# An antibody Fv against a colicin E3-like ribonuclease domain

Our target is a protein from Pseudomonadota that contains a colicin E3-like ribonuclease domain. The site we are looking at spans several strands and their neighbouring loops, mixing charged, polar and hydrophobic side chains.

Here is the target: MYKKDPEVQSHGHKQPPKFLPGFPDAKVVRGKTPYPGGKRKRWEMPDGKFLEWDYMHGEVEMYNKNGNHLGAFDPNKGEKVKNAKKDRNIKKYL

And here is the starting antibody: VH: EVQLVESGGGLVQPGGSLRLSCAASGFTFSDYFMNWVRQAPGKGLEWVGFIRSKSYGETTEYSTSVKGRFTISRDNSKNTLYLQMNSLRAEDTAVYYCARLYDYGDEGFWGQGTLVTVSS VL: DIQMTQSPSSLSASVGDRVTITCRASSSRVLFHWYQQKPGKAPKLLIYDASKLQSGVPSRFSGSGSGTDYTLTISSLQPEDFATYYCQQDVSLPYTFGQGTKLEIK

Predicted complex (target, then binder):
């Protein structure tokens, strides 16, 4: 049995925040993309972009309204931290 | 081929109204968000607003400079985008472009523009 | 609103020159694009997602940058490249453009 050290955040699952300071105009919507813990938390931007929580890295994955990946973004600063991956999409889960 | 053709520009007095049209062809118009972008003479580009696609409910968003005075609408049966401009001001003088803006996986296309001059 | 500030506002250069145009966003919450506009014509998408060339755009154009600072480079200017260049962001509404950089013949 391992006790969690306050200095260690190594459980591999970061909880989604209620709000995204880096994306103040995003609204929570129904999650549809499966992951081991259920459905990924999802937000929608006013122009139809989607943000999905990355439980492993504590980032948001951004997709356009057609489900194409646009990159990974810092939830607090809103800064792109990883580039788009051409083969990644959420088209099945729109 | 994709084409966007604006019409309805002209000279109008301050406080007047004008309706612009944009005829679209070469793509499934109802599937796309459509934008108006304007450019005052000798100045840069300013996004005016957009109207969402049919599947997104055809709701609209506007820049603060035009909100409350301009209304974007669409007629998907005619493949036509509209801009109703009311309470026109001198600073609304610009070339108005109809645009399907770039979106990842979809090319952007712009019309040639139509000139609106608001002058006494 | 995210403000986009281009530098320089205008630039004179000769055919064959290497030119660099910069754009700074007031926030890092951007996906960055570059447009070219010739007099009397609509803007044309040149570079999308900071560095990717639109179809049909010559390889002498390149883009780079991250965060708030972005650069458009033309490695060897051609006569058809004299135009006004705009940066644009499309993450946050309102979508915003830089004020433009006019590139003129020296």
């Amino acid at each position: 049995m391992y006790k969690k050290d306050p200095e260690v955040q190594s459980h591999g699952h970061k909880q989604p925040p209620k709000f995204l300071p880096g994306f103040p105009d995003a609204k929570v919507v129904r999650g549809k993309t499966p992951y081991p813990g259920g459905k990924r938390k999802r937000w929608e931007m006013p122009d139809g972009k989607f943000l999905e929580w990355d439980y492993m890295h504590g980032e948001v994955e951004m997709y356009n309204k057609n489900g194409n990946h646009l990159g990974a973004f810092d939830p607090n600063k809103g800064e792109k931290v990883k580039n788009a991956k051409k083969d990644r999409n959420i088209k099945k889960y729109l | 081929e994709v084409q966007l053709v604006e019409s309805g520009g002209g000279l109008v007095q301050p406080g007047g109204s004008l309706r612009l049209s944009c005829a679209a062809s070469g793509f499934t118009f109802s599937d796309y968000f459509m934008n108006w972008v304007r450019q005052a003479p000798g100045k840069g580009l300013e996004w005016v607003g957009f109207i969402r696609s049919k599947s997104y409910g055809e709701t609209t968003e506007y820049s603060t400079s035009v909100k409350g005075r301009f209304t974007i609408s669409r007629d998907n049966s005619k493949n036509t985008l509209y801009l109703q401009m009311n309470s026109l001001r001198a600073e609304d003088t610009a070339v108005y472009y109809c645009a399907r803006l770039y979106d990842y996986g979809d090319e952007g296309f712009w019309g040639q523009g139509t000139l609106v001059t608001v002058s006494s | 609103d995210i403000q986009m500030t281009q530098s320089p506002s205008s630039l004179s250069a000769s055919v064959g020159d290497r030119v660099t145009i910069t754009c700074r966003a007031s926030s890092s919450r951007v996906l960055f694009h570059w447009y070219q506009q010739k007099p009397g014509k609509a803007p044309k998408l040149l570079i999308y997602d900071a560095s990717k060339l639109q179809s049909g755009v010559p390889s002498r154009f390149s883009g780079s940058g991250s965060g708030t600072d972005y650069t458009l480079t033309i490695s060897s200017l051609q006569p058809e490249d004299f135009a006004t260049y705009y940066c644009q962001q499309d993450v946050s509404l309102p979508y915003t453009f830089g004020q433009g950089t006019k590139l003129e013949i020296k």

Numbering runs sequentially along each chain, and residues marked heavy or light belong to the antibody. Every structure and every change in binding here is computed, not measured. Each round modifies the best design so far, which we call the incumbent.

## Around target D47 and K65

We begin with light Y95F. The tyrosine, in CDR-L3, lies against target D47 and hydrogen-bonds to it. Against the target, the variant is predicted to perform far worse than the incumbent, and the model cannot place it reliably. Phenylalanine lacks only the hydroxyl, so that bond to the aspartate probably matters.

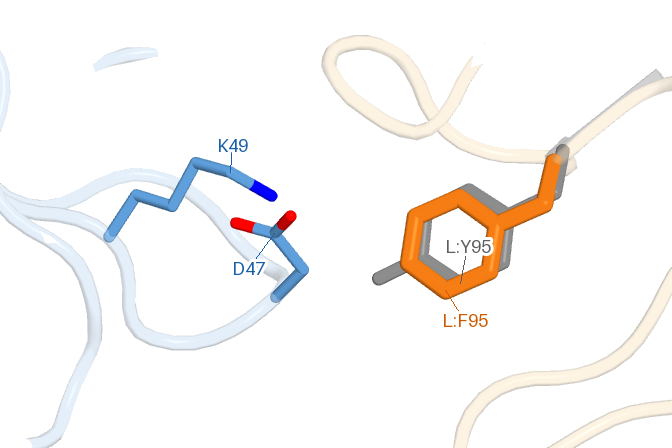
Light Y95F beside target D47 and K49, with the old side chain gray, the new one orange and target residues blue. Only one of the repeated predictions is pictured each time, with dashes for its possible hydrogen bonds; a bond that most other predictions lack is treated as absent in the text.

Next is heavy D103L, in CDR-H3. The aspartate contacts and hydrogen-bonds to target N64, and forms a salt bridge with target K65. This binder is likely far looser than the incumbent, and its pose is uncertain. Leucine is similar in size but can make neither polar interaction, which may explain the loss.

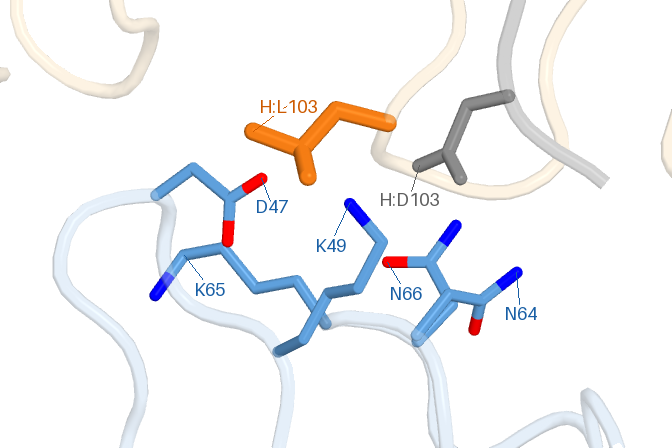
Heavy D103L near target N64, K65 and N66.

Round three combines heavy Y56V with light S28R/D90Y/Y95F. Heavy Y56 grazes target E44, G48, F50 and K65. Light S28 rests on target E79, the light D90 backbone bonds to target K49, and light Y95 holds target D47. These substitutions should make binding much weaker, and no dependable pose emerges. Y95F did as much alone, so we learn little about the others.

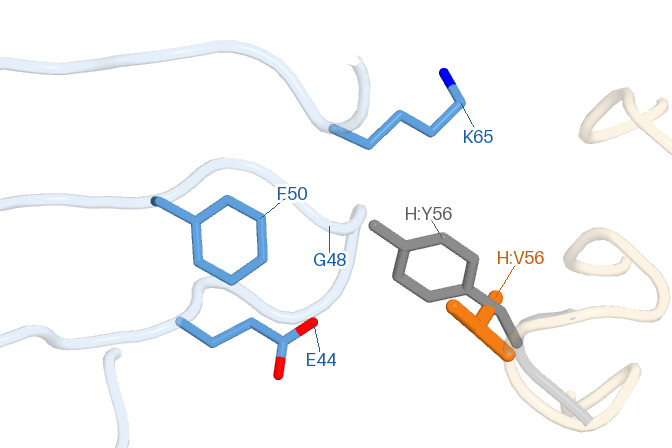
Heavy Y56V, overlaid on the incumbent's pose, with target E44, G48, F50 and K65.

Now take heavy F33W, in CDR-H1, where the phenylalanine sits against target D47 and K65. Predicted affinity improves, and this becomes the incumbent. Tryptophan keeps those contacts and reaches target G48, so its broader ring plausibly covers the surface better. Elsewhere, light S28 gains a hydrogen bond to target E79 and light L93 meets target D47, while heavy D106 loses its bond to target N66.

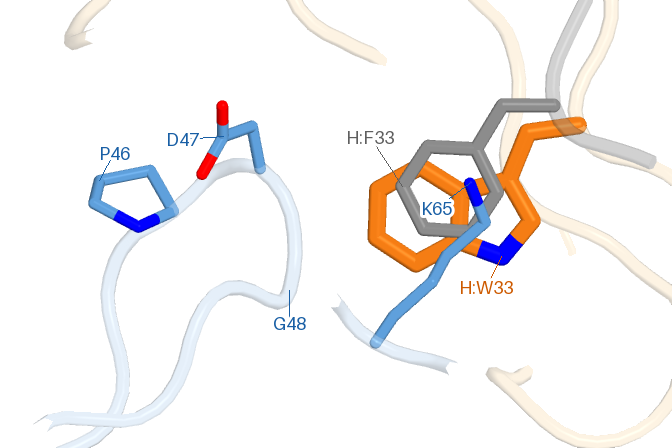
Heavy F33W with target P46, D47, G48 and K65.

## Across the heavy and light loops

Round five pairs heavy W33E/G105Q with light R29N/V91Q. Heavy W33 covers target D47, G48 and K65, and heavy G105 skims target N68. Light R29 bonds to the target G22 backbone and touches target F23 and G78, while light V91 meets target M62. The variant shows far poorer predicted binding, with no trustworthy pose. Placing glutamate near target D47 could be costly, but we cannot separate the substitutions.

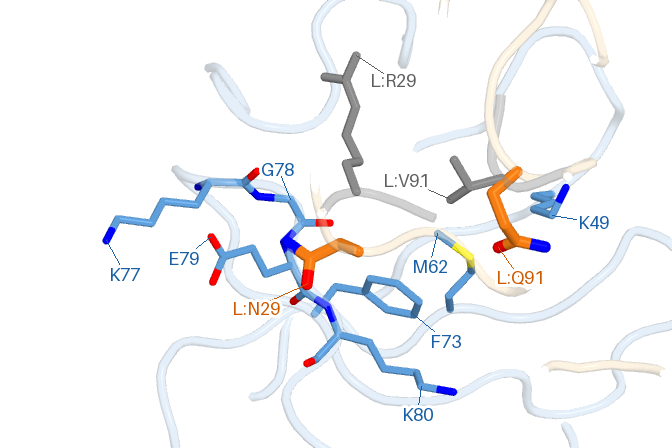
Light V91Q/R29N, overlaid on the incumbent's pose, near target M62, F73, G78 and E79.

Light D49W replaces a CDR-L2 aspartate that forms a salt bridge with target K80. The variant is predicted to perform worse than the incumbent. Tryptophan settles against target L70 and A84, and other contacts appear elsewhere, yet these apparently do not repay the lost charge pair.

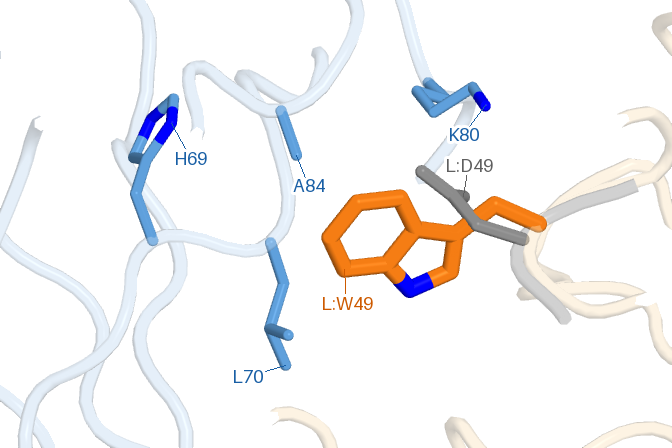
Light D49W among target L70, K80 and A84.

Next come heavy F50Y and light R29K/D49G/Y95A. Heavy F50 and light Y95 both contact target D47, light R29 binds the loop at target G22, and light D49 pairs with target K80. The binder is likely far looser, and its placement is unresolved. Losing the partners of target D47 and K80 together is a plausible cause, though neither change is isolated here.

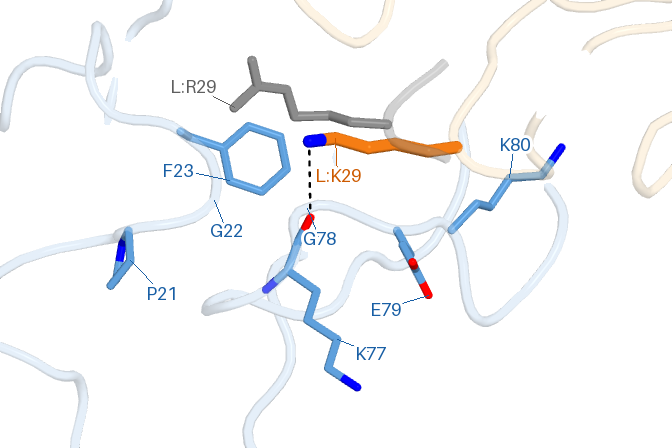
Light R29K near target G22, F23 and G78.

Round eight is light D49Y/V91F/S92D/Y95K. In order, the old residues pair with target K80, touch M62, brush M45 and bond to D47. The substitutions should weaken binding. Light F91 spreads over target F23, M62, F73 and G78, with a backbone bond to K49. But light Y49 trades the salt bridge for contact with target L70, and light K95 finds no lasting partner. Light D92 and D90 also sit near target D25 and D47, respectively. Lost polar bonds and repulsion may outweigh the added packing.

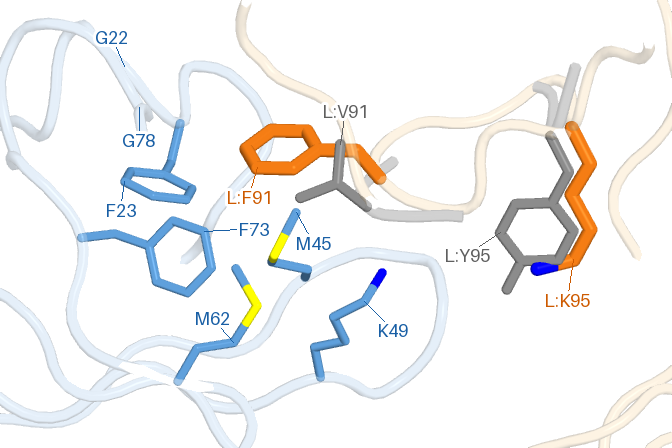
Light V91F/Y95K with target F23, K49, M62 and F73.

Heavy W33M exchanges the ring lying on target D47, G48 and K65 for a flexible side chain. Predicted affinity is greatly reduced, and the model settles on no reliable pose. Methionine is hydrophobic too, which suggests that this position needs a broad, flat surface as well.

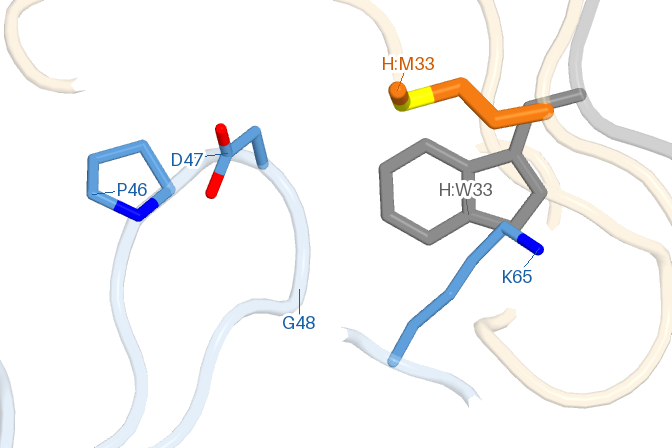
Heavy W33M beside target D47, G48 and K65.

Round ten joins heavy F50I/Y104W to light V91W/Y95R. Heavy F50 and light Y95 contact target D47, the heavy Y104 backbone bonds to target N64 and N68, and light V91 touches target M62. The variant shows much poorer predicted binding. Heavy I50 loses steady contact, and heavy W104 keeps the backbone bond to target N68 but not N64. Light W91 reaches target F23, M62 and F73. Light R95 forms a salt bridge with target D47 but approaches the positive K49, so that new charge may be a mixed blessing.

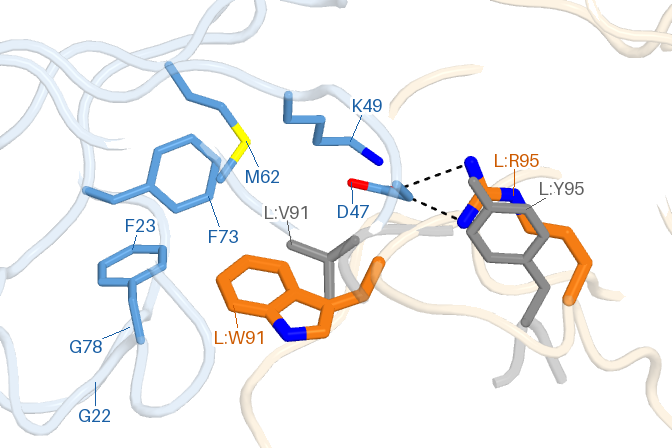
Light V91W/Y95R with target F23, D47, K49, M62 and F73.

## The patch at target M62 and the rim of the site

Now we try light V91L alone, where valine touches target M62. It is predicted to perform on par with the incumbent, which stays. Leucine extends to target F73, so there seems to be room here, but the added contact brings no clear benefit.

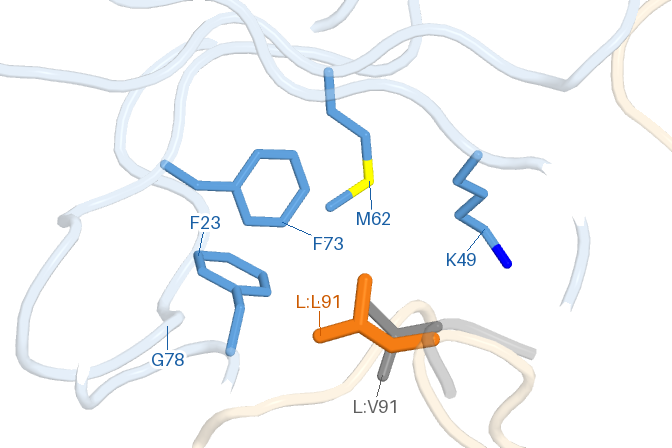
Light V91L near target F23, M62 and F73.

Heavy Y56K changes a CDR-H2 tyrosine that only grazes target E44 and K65. Binding is likely about the same, and we keep the incumbent. Lysine forms a salt bridge with target E44, while light L31 loses contact with target L70. The two may cancel, or water may already satisfy these peripheral charges.

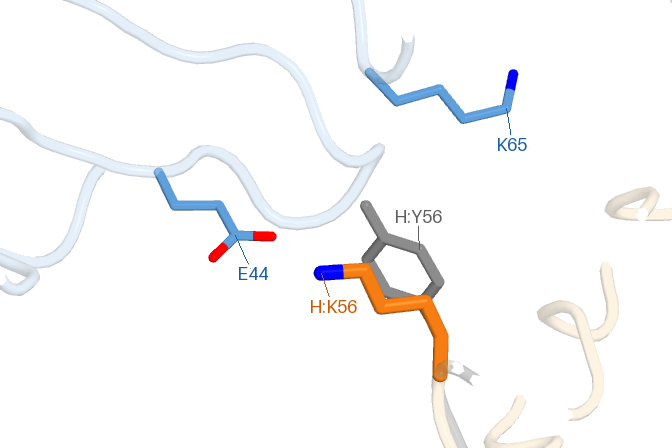
Heavy Y56K with target E44 and K65.

Round thirteen is heavy Y104F with light R29E/D49F/D90E. Heavy Y104 bonds through its backbone to target N64 and N68. Light R29, D49 and D90 engage target G22, K80 and K49, respectively. Together the substitutions should make binding far weaker, and no convincing pose is found. Reversing one charge and removing a salt bridge could both contribute.

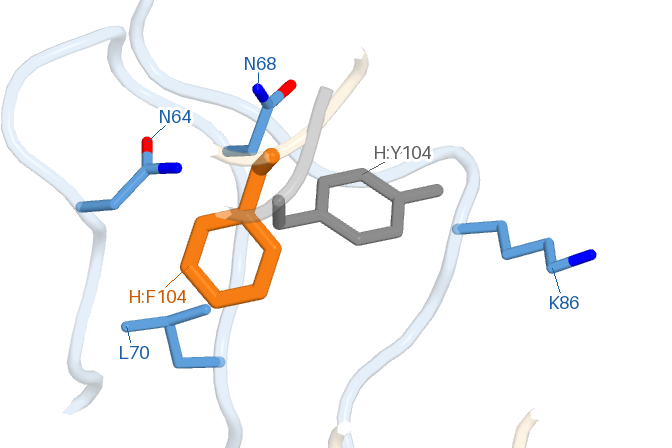
Heavy Y104F, overlaid on the incumbent's pose, near target N64, N68 and L70.

Then we have light F32L/K52N/V91L/S92I. Light F32 and K52 have no stable target contact, V91 touches target M62, and S92 brushes target M45. Predicted affinity improves, and all four substitutions join the incumbent. Light L91 now contacts target F23, K49, M62 and F73, light I92 grazes target F23 and M45, and light L93 gains target P46. Light L32 and N52 still make no steady contact. Since V91L alone was neutral, its companions may help seat it, but none can claim the credit individually.

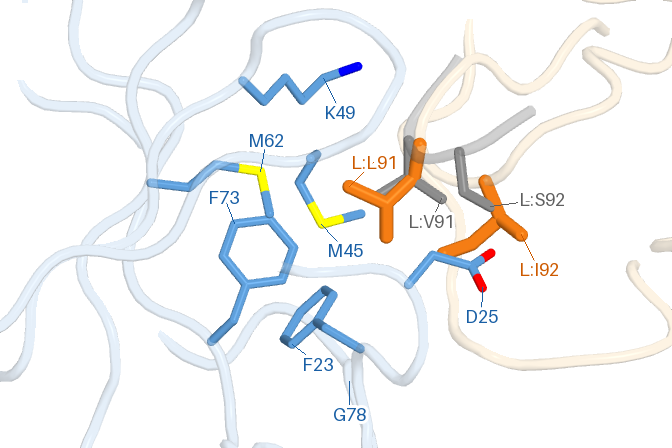
Light V91L/S92I with target F23, M45, K49, M62 and F73.

## The surface at target G48

Heavy W33T puts a small polar residue where the ring covers target D47, G48 and K65. The variant shows far poorer predicted binding. Threonine merely skims target K65. Heavy Y56 picks up contact with that lysine, but heavy Y104 loses its packing against target N68, and light L91 against target K49. Threonine is probably too short to replace the ring.

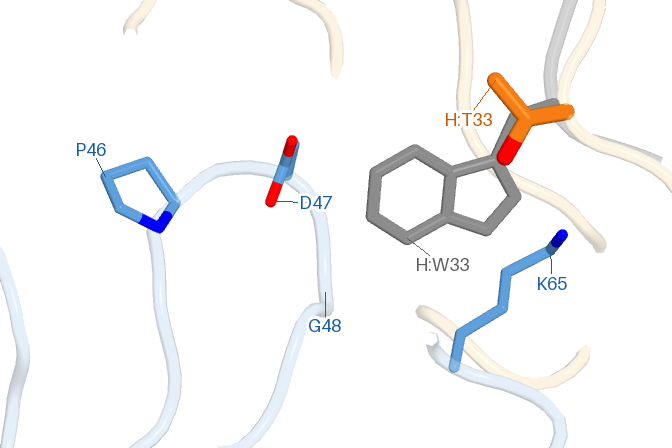
Heavy W33T with target P46, D47, G48 and K65.

## What this target wants

The best design comes from round fourteen and carries heavy F33W with light F32L/K52N/V91L/S92I. It is predicted to bind far better than the start, with a confidently modelled interface.

Here is its sequence: VH: EVQLVESGGGLVQPGGSLRLSCAASGFTFSDYWMNWVRQAPGKGLEWVGFIRSKSYGETTEYSTSVKGRFTISRDNSKNTLYLQMNSLRAEDTAVYYCARLYDYGDEGFWGQGTLVTVSS VL: DIQMTQSPSSLSASVGDRVTITCRASSSRVLLHWYQQKPGKAPKLLIYDASNLQSGVPSRFSGSGSGTDYTLTISSLQPEDFATYYCQQDLILPYTFGQGTKLEIK

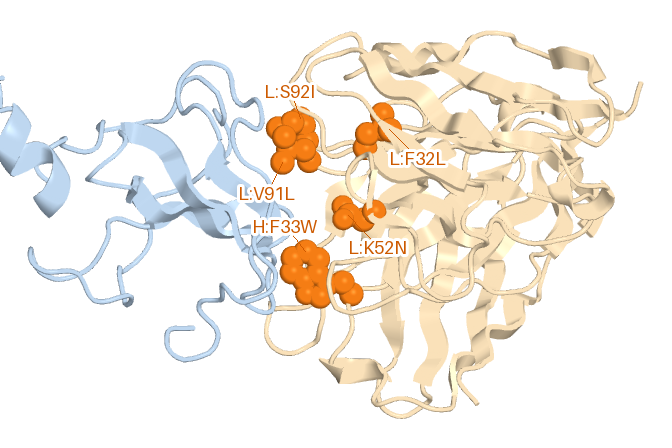
The whole final complex, with the target pale blue, the antibody pale orange and side chains that differ from the start as orange spheres.

The predictions favor a large aromatic at heavy 33, preferably tryptophan, over target D47, G48 and K65. They favor tyrosine at light 95 to bond with target D47, and aspartates at heavy 103 and light 49 to pair with target K65 and K80. Single substitutions support each of these choices.

Leucine at light 91 suits the target's F23, M62 and F73 patch, though its predicted benefit appears only alongside other changes. Heavy F50, R52 and Y104 and light S28, R29, L31, D90 and L93 complete the modelled interface, but none is tested alone.

The predictions argue against shrinking heavy 33, dropping the light 95 hydroxyl, or trading either aspartate's salt bridge for hydrophobic contact. More tentatively, they discourage placing new charges beside like charges on the target.